Editing a minibinder against a bacterial type III restriction enzyme

The surface this binder covers spans a helix, several strands and a loop of a bacterial type III restriction enzyme, mixing aromatic and aliphatic side chains with lysines and arginines. The binder is a helical protein of 68 residues. All structures and outcomes here are computed, so any statement about binding rests on a predicted interface and not on a measurement.

Target sequence: MNNWEAKVINEIANLDNILFWHKIVERKGFCINGCINHYPDFLIRTKNDNTLLVEAKGDDRDNSDSARKLKMGRAWAAKAGNAFRYFMVFDGKEVEGAYRLEELLKVVGGL

Starting binder: QLSLSSFLKGNIYALVAIQFLNTDFDMPEEEAVSNFREFLKELGVSEEISEKAISLYRELLREVRSDQ

Predicted complex (target, then binder):
């Protein structure tokens, strides 16, 4: 876990409404079908039964891929409805549809 | 970890979210779906949950690829 990921989860875990969280560990080494190289960094459950998937990004070099993931994430959230949220949190440059940490904390704290 | 694995296997929305993070958006739909099906098999997801997850994944791929 890098310093940005650690900062993100430490701030979230200090919120009063967090029931539990897990670091989602990427598969290492061999991947039989080559499909799964990326997991969201964290799964978070709130006391109000919201489930949050959070991806912490410290480098915006891959902006076009991030934009397509965010578009799919928004479409996914519309289908998933009330209990599931997906967030992308950037350390630096603003990215459309993504959050800065302080903004994310306000949203997550109300869930 | 066992609790996290059990959660994922029963949750189509979580499964699809993980899949779209690993999607090559230039890949043909049926190849992307085939990769998802193999992922679901590796996890031991039931056929019923798998087909619902695949159906949702197709809908999302089509929406992302639409030029509206």
């Amino acid at each position: 876990m890098n310093n940005w990921e650690a900062k993100v989860i430490n701030e979230i875990a200090n919120l009063d409404n967090i029931l539990f969280w897990h670091k989602i560990v990427e598969r290492k080494g061999f991947c039989i079908n080559g499909c799964i190289n990326h997991y969201p960094d964290f799964l978070i459950r709130t006391k109000n039964d919201n489930t949050l998937l959070v991806e912490a990004k410290g480098d915006d070099r891959d902006n076009s891929d991030s934009a397509r993931k965010l578009k799919m994430g928004r479409a996914w959230a519309a289908k998933a409805g009330n209990a599931f949220r997906y967030f992308m949190v950037f350390d630096g440059k603003e990215v459309e549809g993504a959050y800065r940490l302080e903004e994310l904390l306000k949203v997550v704290g109300g869930l | 970890q066992l609790s996290l694995s059990s959660f994922l296997k029963g949750n189509i929305y979580a499964l699809v979210a993980i899949q779209f993070l690993n999607t090559d958006f230039d890949m043909p739909e049926e190849e992307a779906v085939s990769n998802f099906r193999e992922f679901l098999k590796e996890l031991g997801v039931s056929e019923e949950i798998s087909e619902k997850a695949i159906s949702l994944y197709r809908e999302l791929l089509r929406e992302v690829r639409s030029d509206q």

Each mutant is made from the best design so far, called the reference, and compared with it. Edits are carried forward only when the reference changes.

Q: Binder Asn22, in helix 2, lies against target Ile36, Asn37 and His38 and hydrogen bonds to the backbone of the latter two. What does N22Y do?

A: It is predicted to be deleterious. The mutant has no reliable pose, perhaps because a tyrosine ring is too bulky to fit beside this target loop.

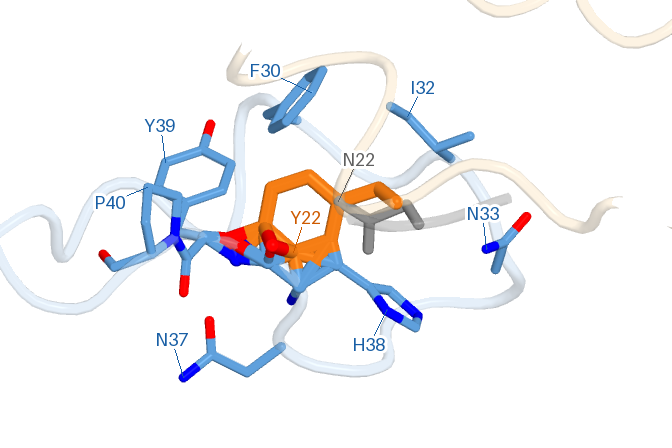
N22Y near target Asn37, His38 and Tyr39, with the old side chain gray, the new one orange and target residues blue. The close-ups each come from a single predicted structure, whose polar contacts are dashed; a bond that most other predictions lack is treated as absent in the text.

Q: Binder Val16, also in helix 2, rests on target Trp76. How does V16T fare?

A: The edit is predicted to be neutral. Threonine makes no lasting contact and the binder shifts, losing some interactions while gaining packing on target Phe30 and Met72. These changes may offset each other.

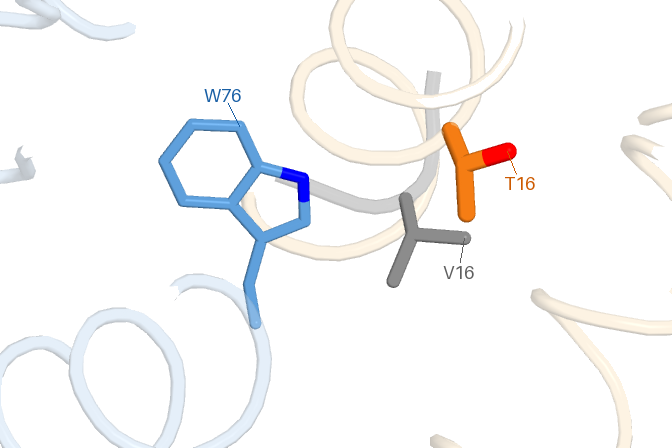
V16T beside target Trp76.

Q: In helix 4, binder Leu60 packs against target Met72, Ala75 and Trp76. What follows from L60A?

A: Affinity is expected to fall. The binder cannot be placed with confidence, probably because alanine is too short to cover this hydrophobic face of the target helix.

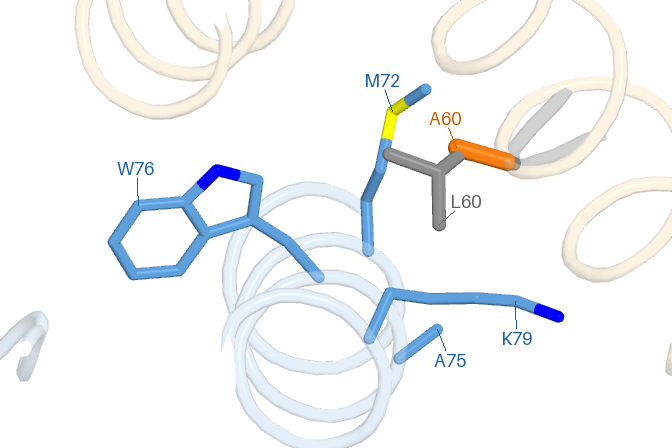
L60A with target Met72, Ala75, Trp76 and Lys79.

Q: Binder Glu38, in helix 3, has no consistent contact with the target. What is the effect of E38A?

A: The prediction is neutral. Alanine makes no lasting contact either, so the interface appears to depend little on this position.

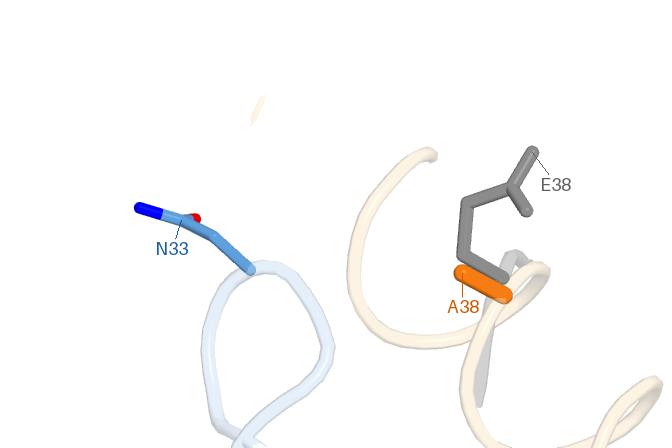
E38A near target Asn33.

Q: Binder Glu59, in helix 4, forms a salt bridge with target Lys79. How does E59M compare?

A: This mutant is expected to have reduced affinity. Its pose is uncertain, and the likely cause is that uncharged methionine cannot pair with the lysine's positive charge.

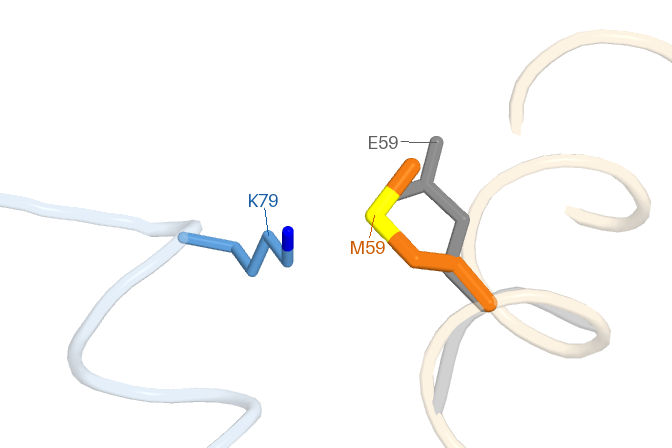
E59M beside target Lys79.

Q: Binder Asn22 still contacts the target loop from Ile36 to His38. What happens with N22A?

A: The edit is predicted to be beneficial, and the mutant becomes the reference. Ala22 gives up the hydrogen bonds and sits on target Tyr39. The binder shifts, with its Leu8, Ile18 and Leu21 gaining target Phe30, Ile24 and Met72 respectively, while its Tyr13 and Val16 stop packing on target Trp76. A small side chain may let the helix settle into a better position.

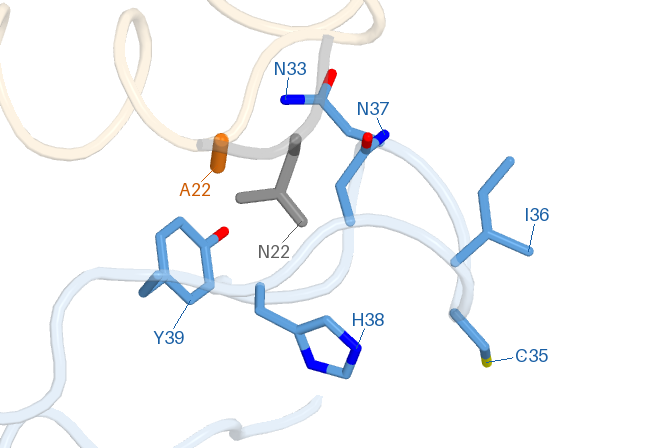
N22A with target Ile36, Asn37, His38 and Tyr39.

Q: Binder Ala22 now touches target Tyr39. What does A22F do?

A: It is expected to reduce affinity. No dependable pose emerges, as with tyrosine here, which suggests that the site lacks room for an aromatic ring.

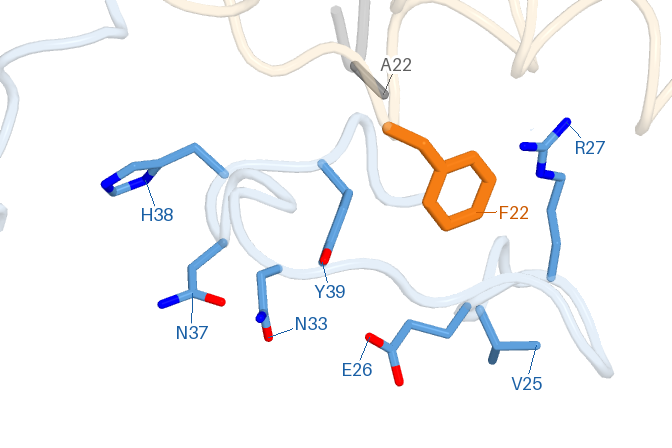
A22F near target Asn37, His38 and Tyr39.

Q: Binder Leu2, in the opening loop, makes a backbone hydrogen bond to target His22. Binder Phe39, in helix 3, packs on target Phe30 and Ile32, and binder Leu56, in helix 4, on target Lys79. What comes of L2P+F39R+L56M?

A: The combination is predicted to be strongly beneficial and becomes the reference. Pro2 keeps the hydrogen bond and adds packing on target Phe20, Arg39 retains only Phe30, and Met56 reaches Ala80 as well as Lys79. Binder Gln1 and Phe7 also gain target Phe20 and Arg45 respectively. Broader coverage of the strands and helix may explain the gain, but no single edit can be credited.

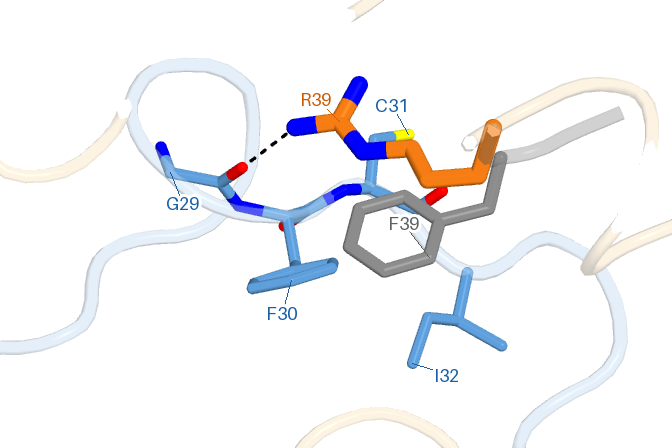
F39R with target Phe30 and Ile32.

Q: Binder Leu21, in helix 2, nestles among target Pro40, Met72 and Tyr86. How does L21E fare?

A: A large reduction in affinity is expected. The mutant has no trustworthy pose, probably because burying a carboxylate among these largely nonpolar groups is costly.

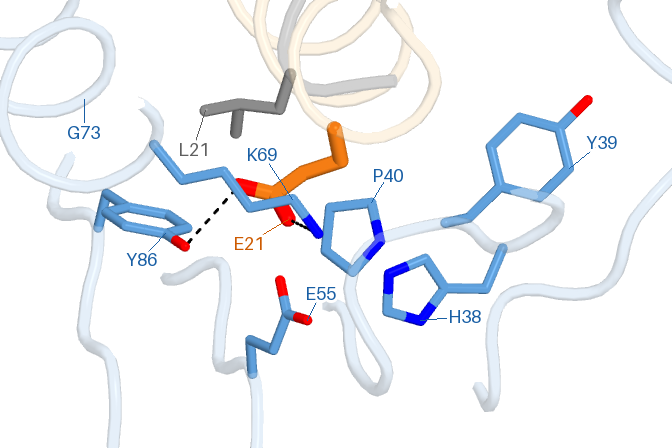
L21E with target Pro40, Lys69 and Tyr86.

Q: Binder Asp24, in the loop after helix 2, leans on target Ile36. What is the effect of D24P?

A: It is expected to enhance affinity, and the reference now carries it. Proline only grazes target Cys35, so contacts do not explain the gain. It may help by stiffening the binder's loop.

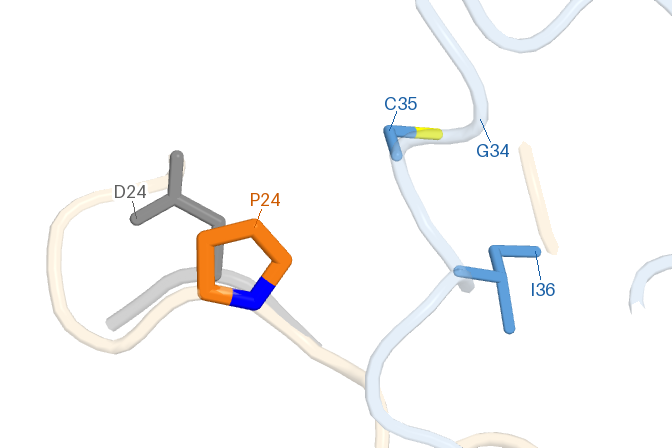
D24P near target Cys35 and Ile36.

Q: Binder Ala17, in helix 2, packs against target Trp76. What follows from A17G?

A: This edit is predicted to be beneficial and joins the reference. Glycine just brushes target Leu53 and Trp76, and a salt bridge appears between binder Glu42 and target Arg27. Glycine usually destabilizes a helix, but removing the methyl group here may ease a tight fit against the tryptophan.

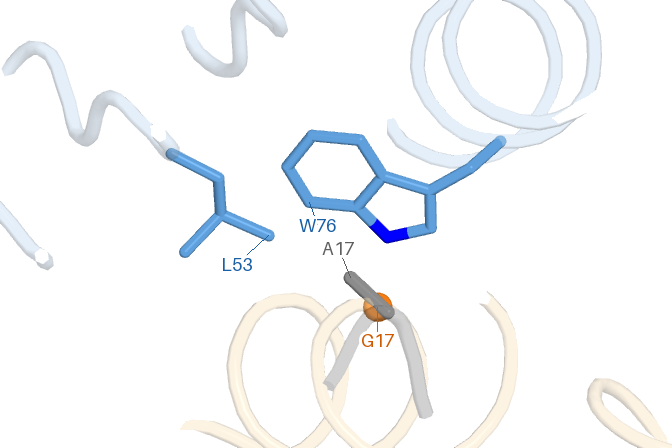
A17G with target Leu53 and Trp76.

Q: Binder Ile18, in helix 2, contacts target Ile24, Tyr39 and Leu53. How does I18V compare?

A: Affinity is expected to stay about the same. Valine reaches all three partners, so a slightly smaller branched side chain seems sufficient.

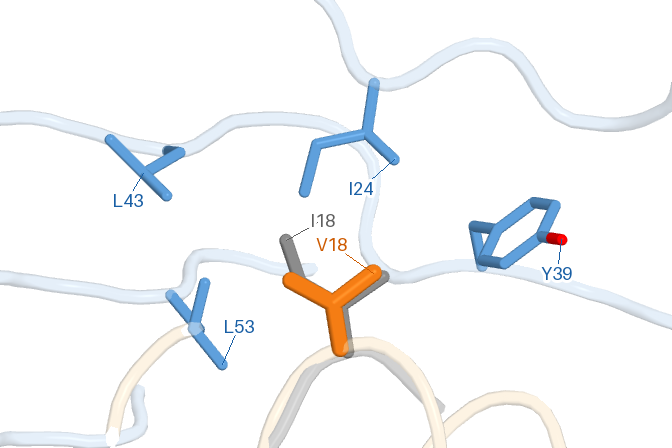
I18V among target Ile24, Tyr39 and Leu53.

Q: Binder Leu21 packs on target Pro40, Lys69, Met72 and Tyr86, with a backbone hydrogen bond to Lys69. What does L21I do?

A: It is predicted to be neutral. Isoleucine trades Lys69 for target Gly73 and keeps the other three. Set beside the glutamate result, this suggests that hydrophobic character matters more here than exact shape.

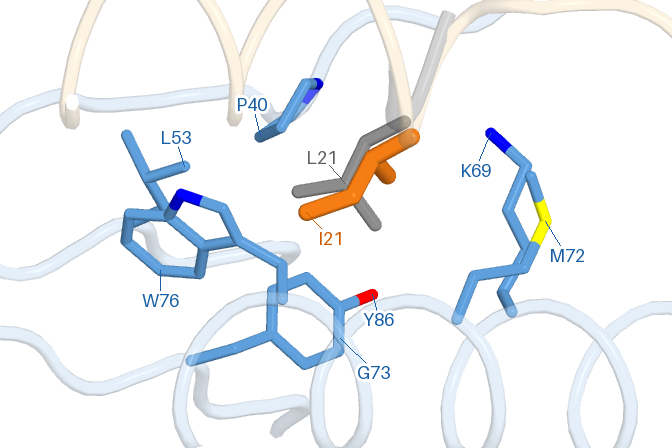
L21I with target Pro40, Met72, Gly73 and Tyr86.

Q: Binder Phe25, in the loop after helix 2, lies against target Arg68. What happens with F25W?

A: Little change in affinity is expected. Tryptophan lies against the same arginine and finds no further partner, so the larger ring apparently adds nothing.

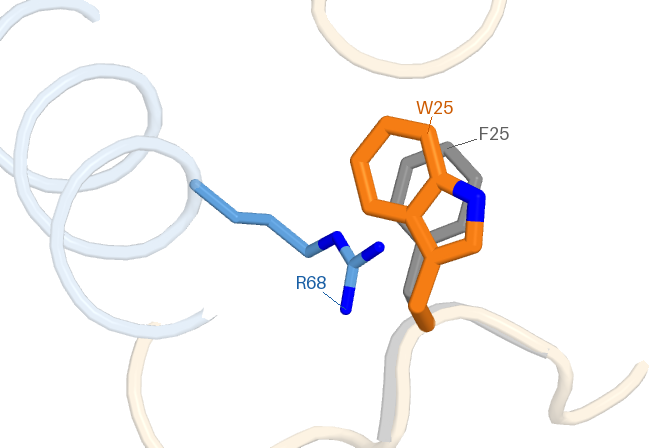
F25W beside target Arg68.

Q: Binder Phe7, in helix 1, covers target Phe20, Leu43, Arg45 and Thr51. How does F7E fare?

A: The prediction is neutral. Glutamate loses Thr51 but still packs on the other three and forms a salt bridge with Arg45. Elsewhere, binder Asn11 gains a hydrogen bond to target Thr51, while the salt bridge from binder Glu42 to target Arg27 disappears. The new charge pair may compensate for the missing ring.

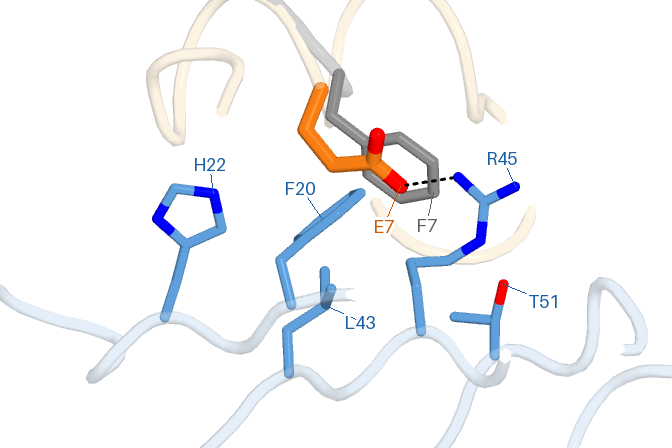
F7E with target Phe20, Leu43, Arg45 and Thr51.

Q: Binder Leu4, in helix 1, packs on target His22 and Ile24. Binder Pro24 lightly touches target Ile36 and Asn37, and binder Leu60 rests on target Ala75, Trp76 and Lys79. What comes of L4H+P24V+L60I?

A: Together they are predicted to be strongly deleterious. The binder has no convincing placement. A more polar residue at 4, a looser loop at 24 or altered branching at 60 could each contribute, and their effects cannot be separated.

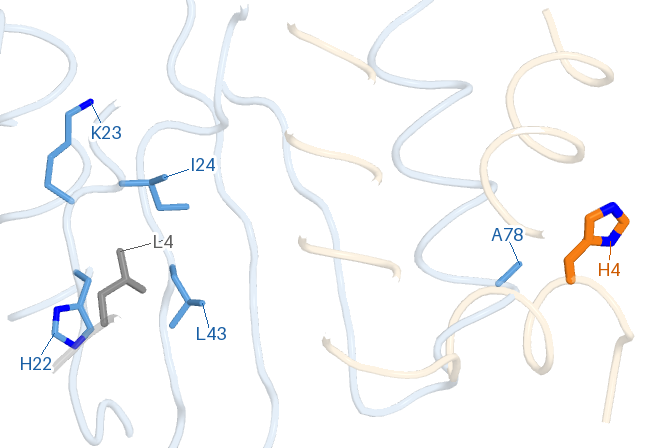
L4H near target His22, Ile24 and Leu43.

Q: Binder Phe7 still sits on target Phe20, Leu43, Arg45 and Thr51. What is the effect of F7Y?

A: This edit is predicted to be neutral. Tyrosine packs on Phe20, Leu43 and Thr51 and hydrogen bonds to Arg45 and Thr51. Those bonds may only repay the cost of taking its hydroxyl out of water.

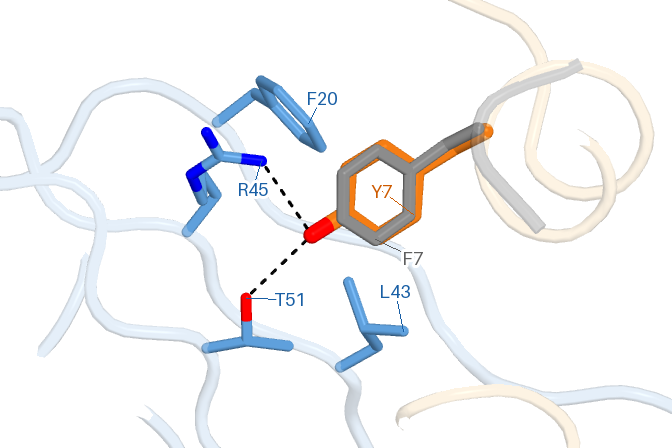
F7Y with target Phe20, Leu43, Arg45 and Thr51.

Q: Binder Leu4 contacts target His22 and Ile24. How does L4M compare?

A: Affinity is expected to be essentially unchanged. Methionine keeps both partners and adds target Leu43, so either nonpolar side chain seems to serve.

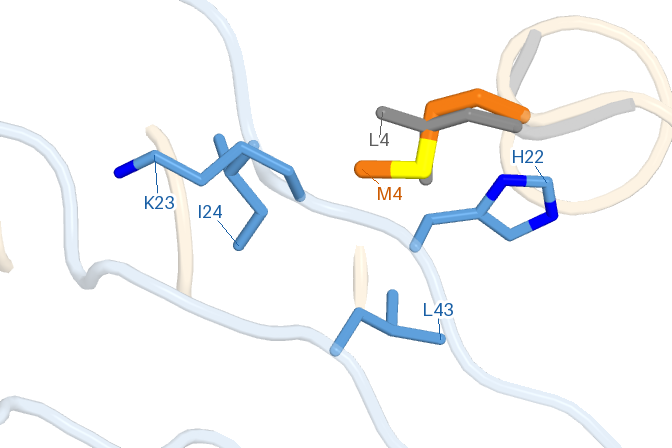
L4M with target His22, Ile24 and Leu43.

Q: Binder Tyr13, in helix 2, packs on target Ala80 and Phe84 and makes a backbone hydrogen bond to target Trp76. What does Y13K do?

A: It is predicted to be neutral. Lysine preserves these contacts and adds a hydrogen bond to the backbone of Ala80. Its long carbon chain probably stands in for the ring.

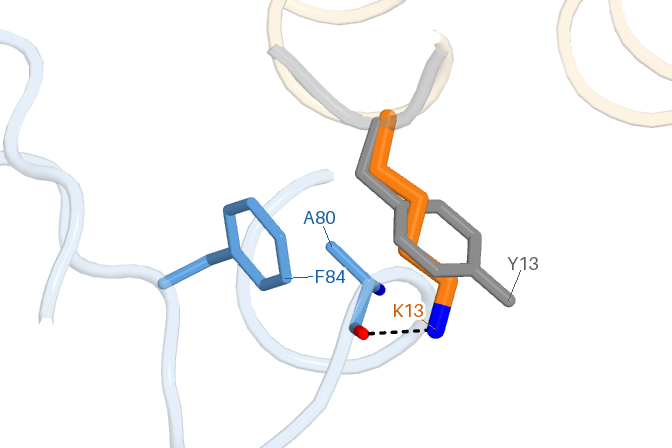
Y13K beside target Ala80 and Phe84.

The best design overall carries L2P+A17G+N22A+D24P+F39R+L56M. Its modelled interface is confident, and it is expected to have much higher affinity than the starting binder.

Final binder: QPSLSSFLKGNIYALVGIQFLATPFDMPEEEAVSNFRERLKELGVSEEISEKAISMYRELLREVRSDQ

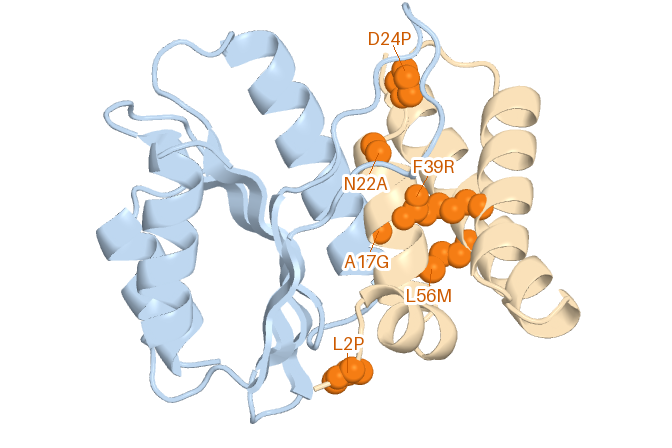
The final complex, with the target pale blue, the binder pale orange and the side chains that differ from the start as orange spheres.

Against this target, the predictions favor a hydrophobic center supplied by binder helices 2 and 4. That means leucine or isoleucine at 21 for target Pro40, Met72 and Tyr86, isoleucine or valine at 18 for target Ile24, Tyr39 and Leu53, and leucine at 60 for target Ala75 and Trp76. Binder Phe20, which is never edited, also covers target Met72 and Trp76. Beside this center, the predictions favor small residues, Gly17 and Ala22, with proline in the loop at 24 and glutamate at 59 to pair with target Lys79. Pro2, Arg39 and Met56 are favored as a set.

Other binder positions appear more tolerant, accepting leucine or methionine at 4, phenylalanine, tyrosine or glutamate at 7, tyrosine or lysine at 13, and phenylalanine or tryptophan at 25. The predictions argue against aromatic bulk at 22, a negative charge at 21, shrinking 60 to alanine, trading the charge at 59 for methionine, and the combination L4H+P24V+L60I.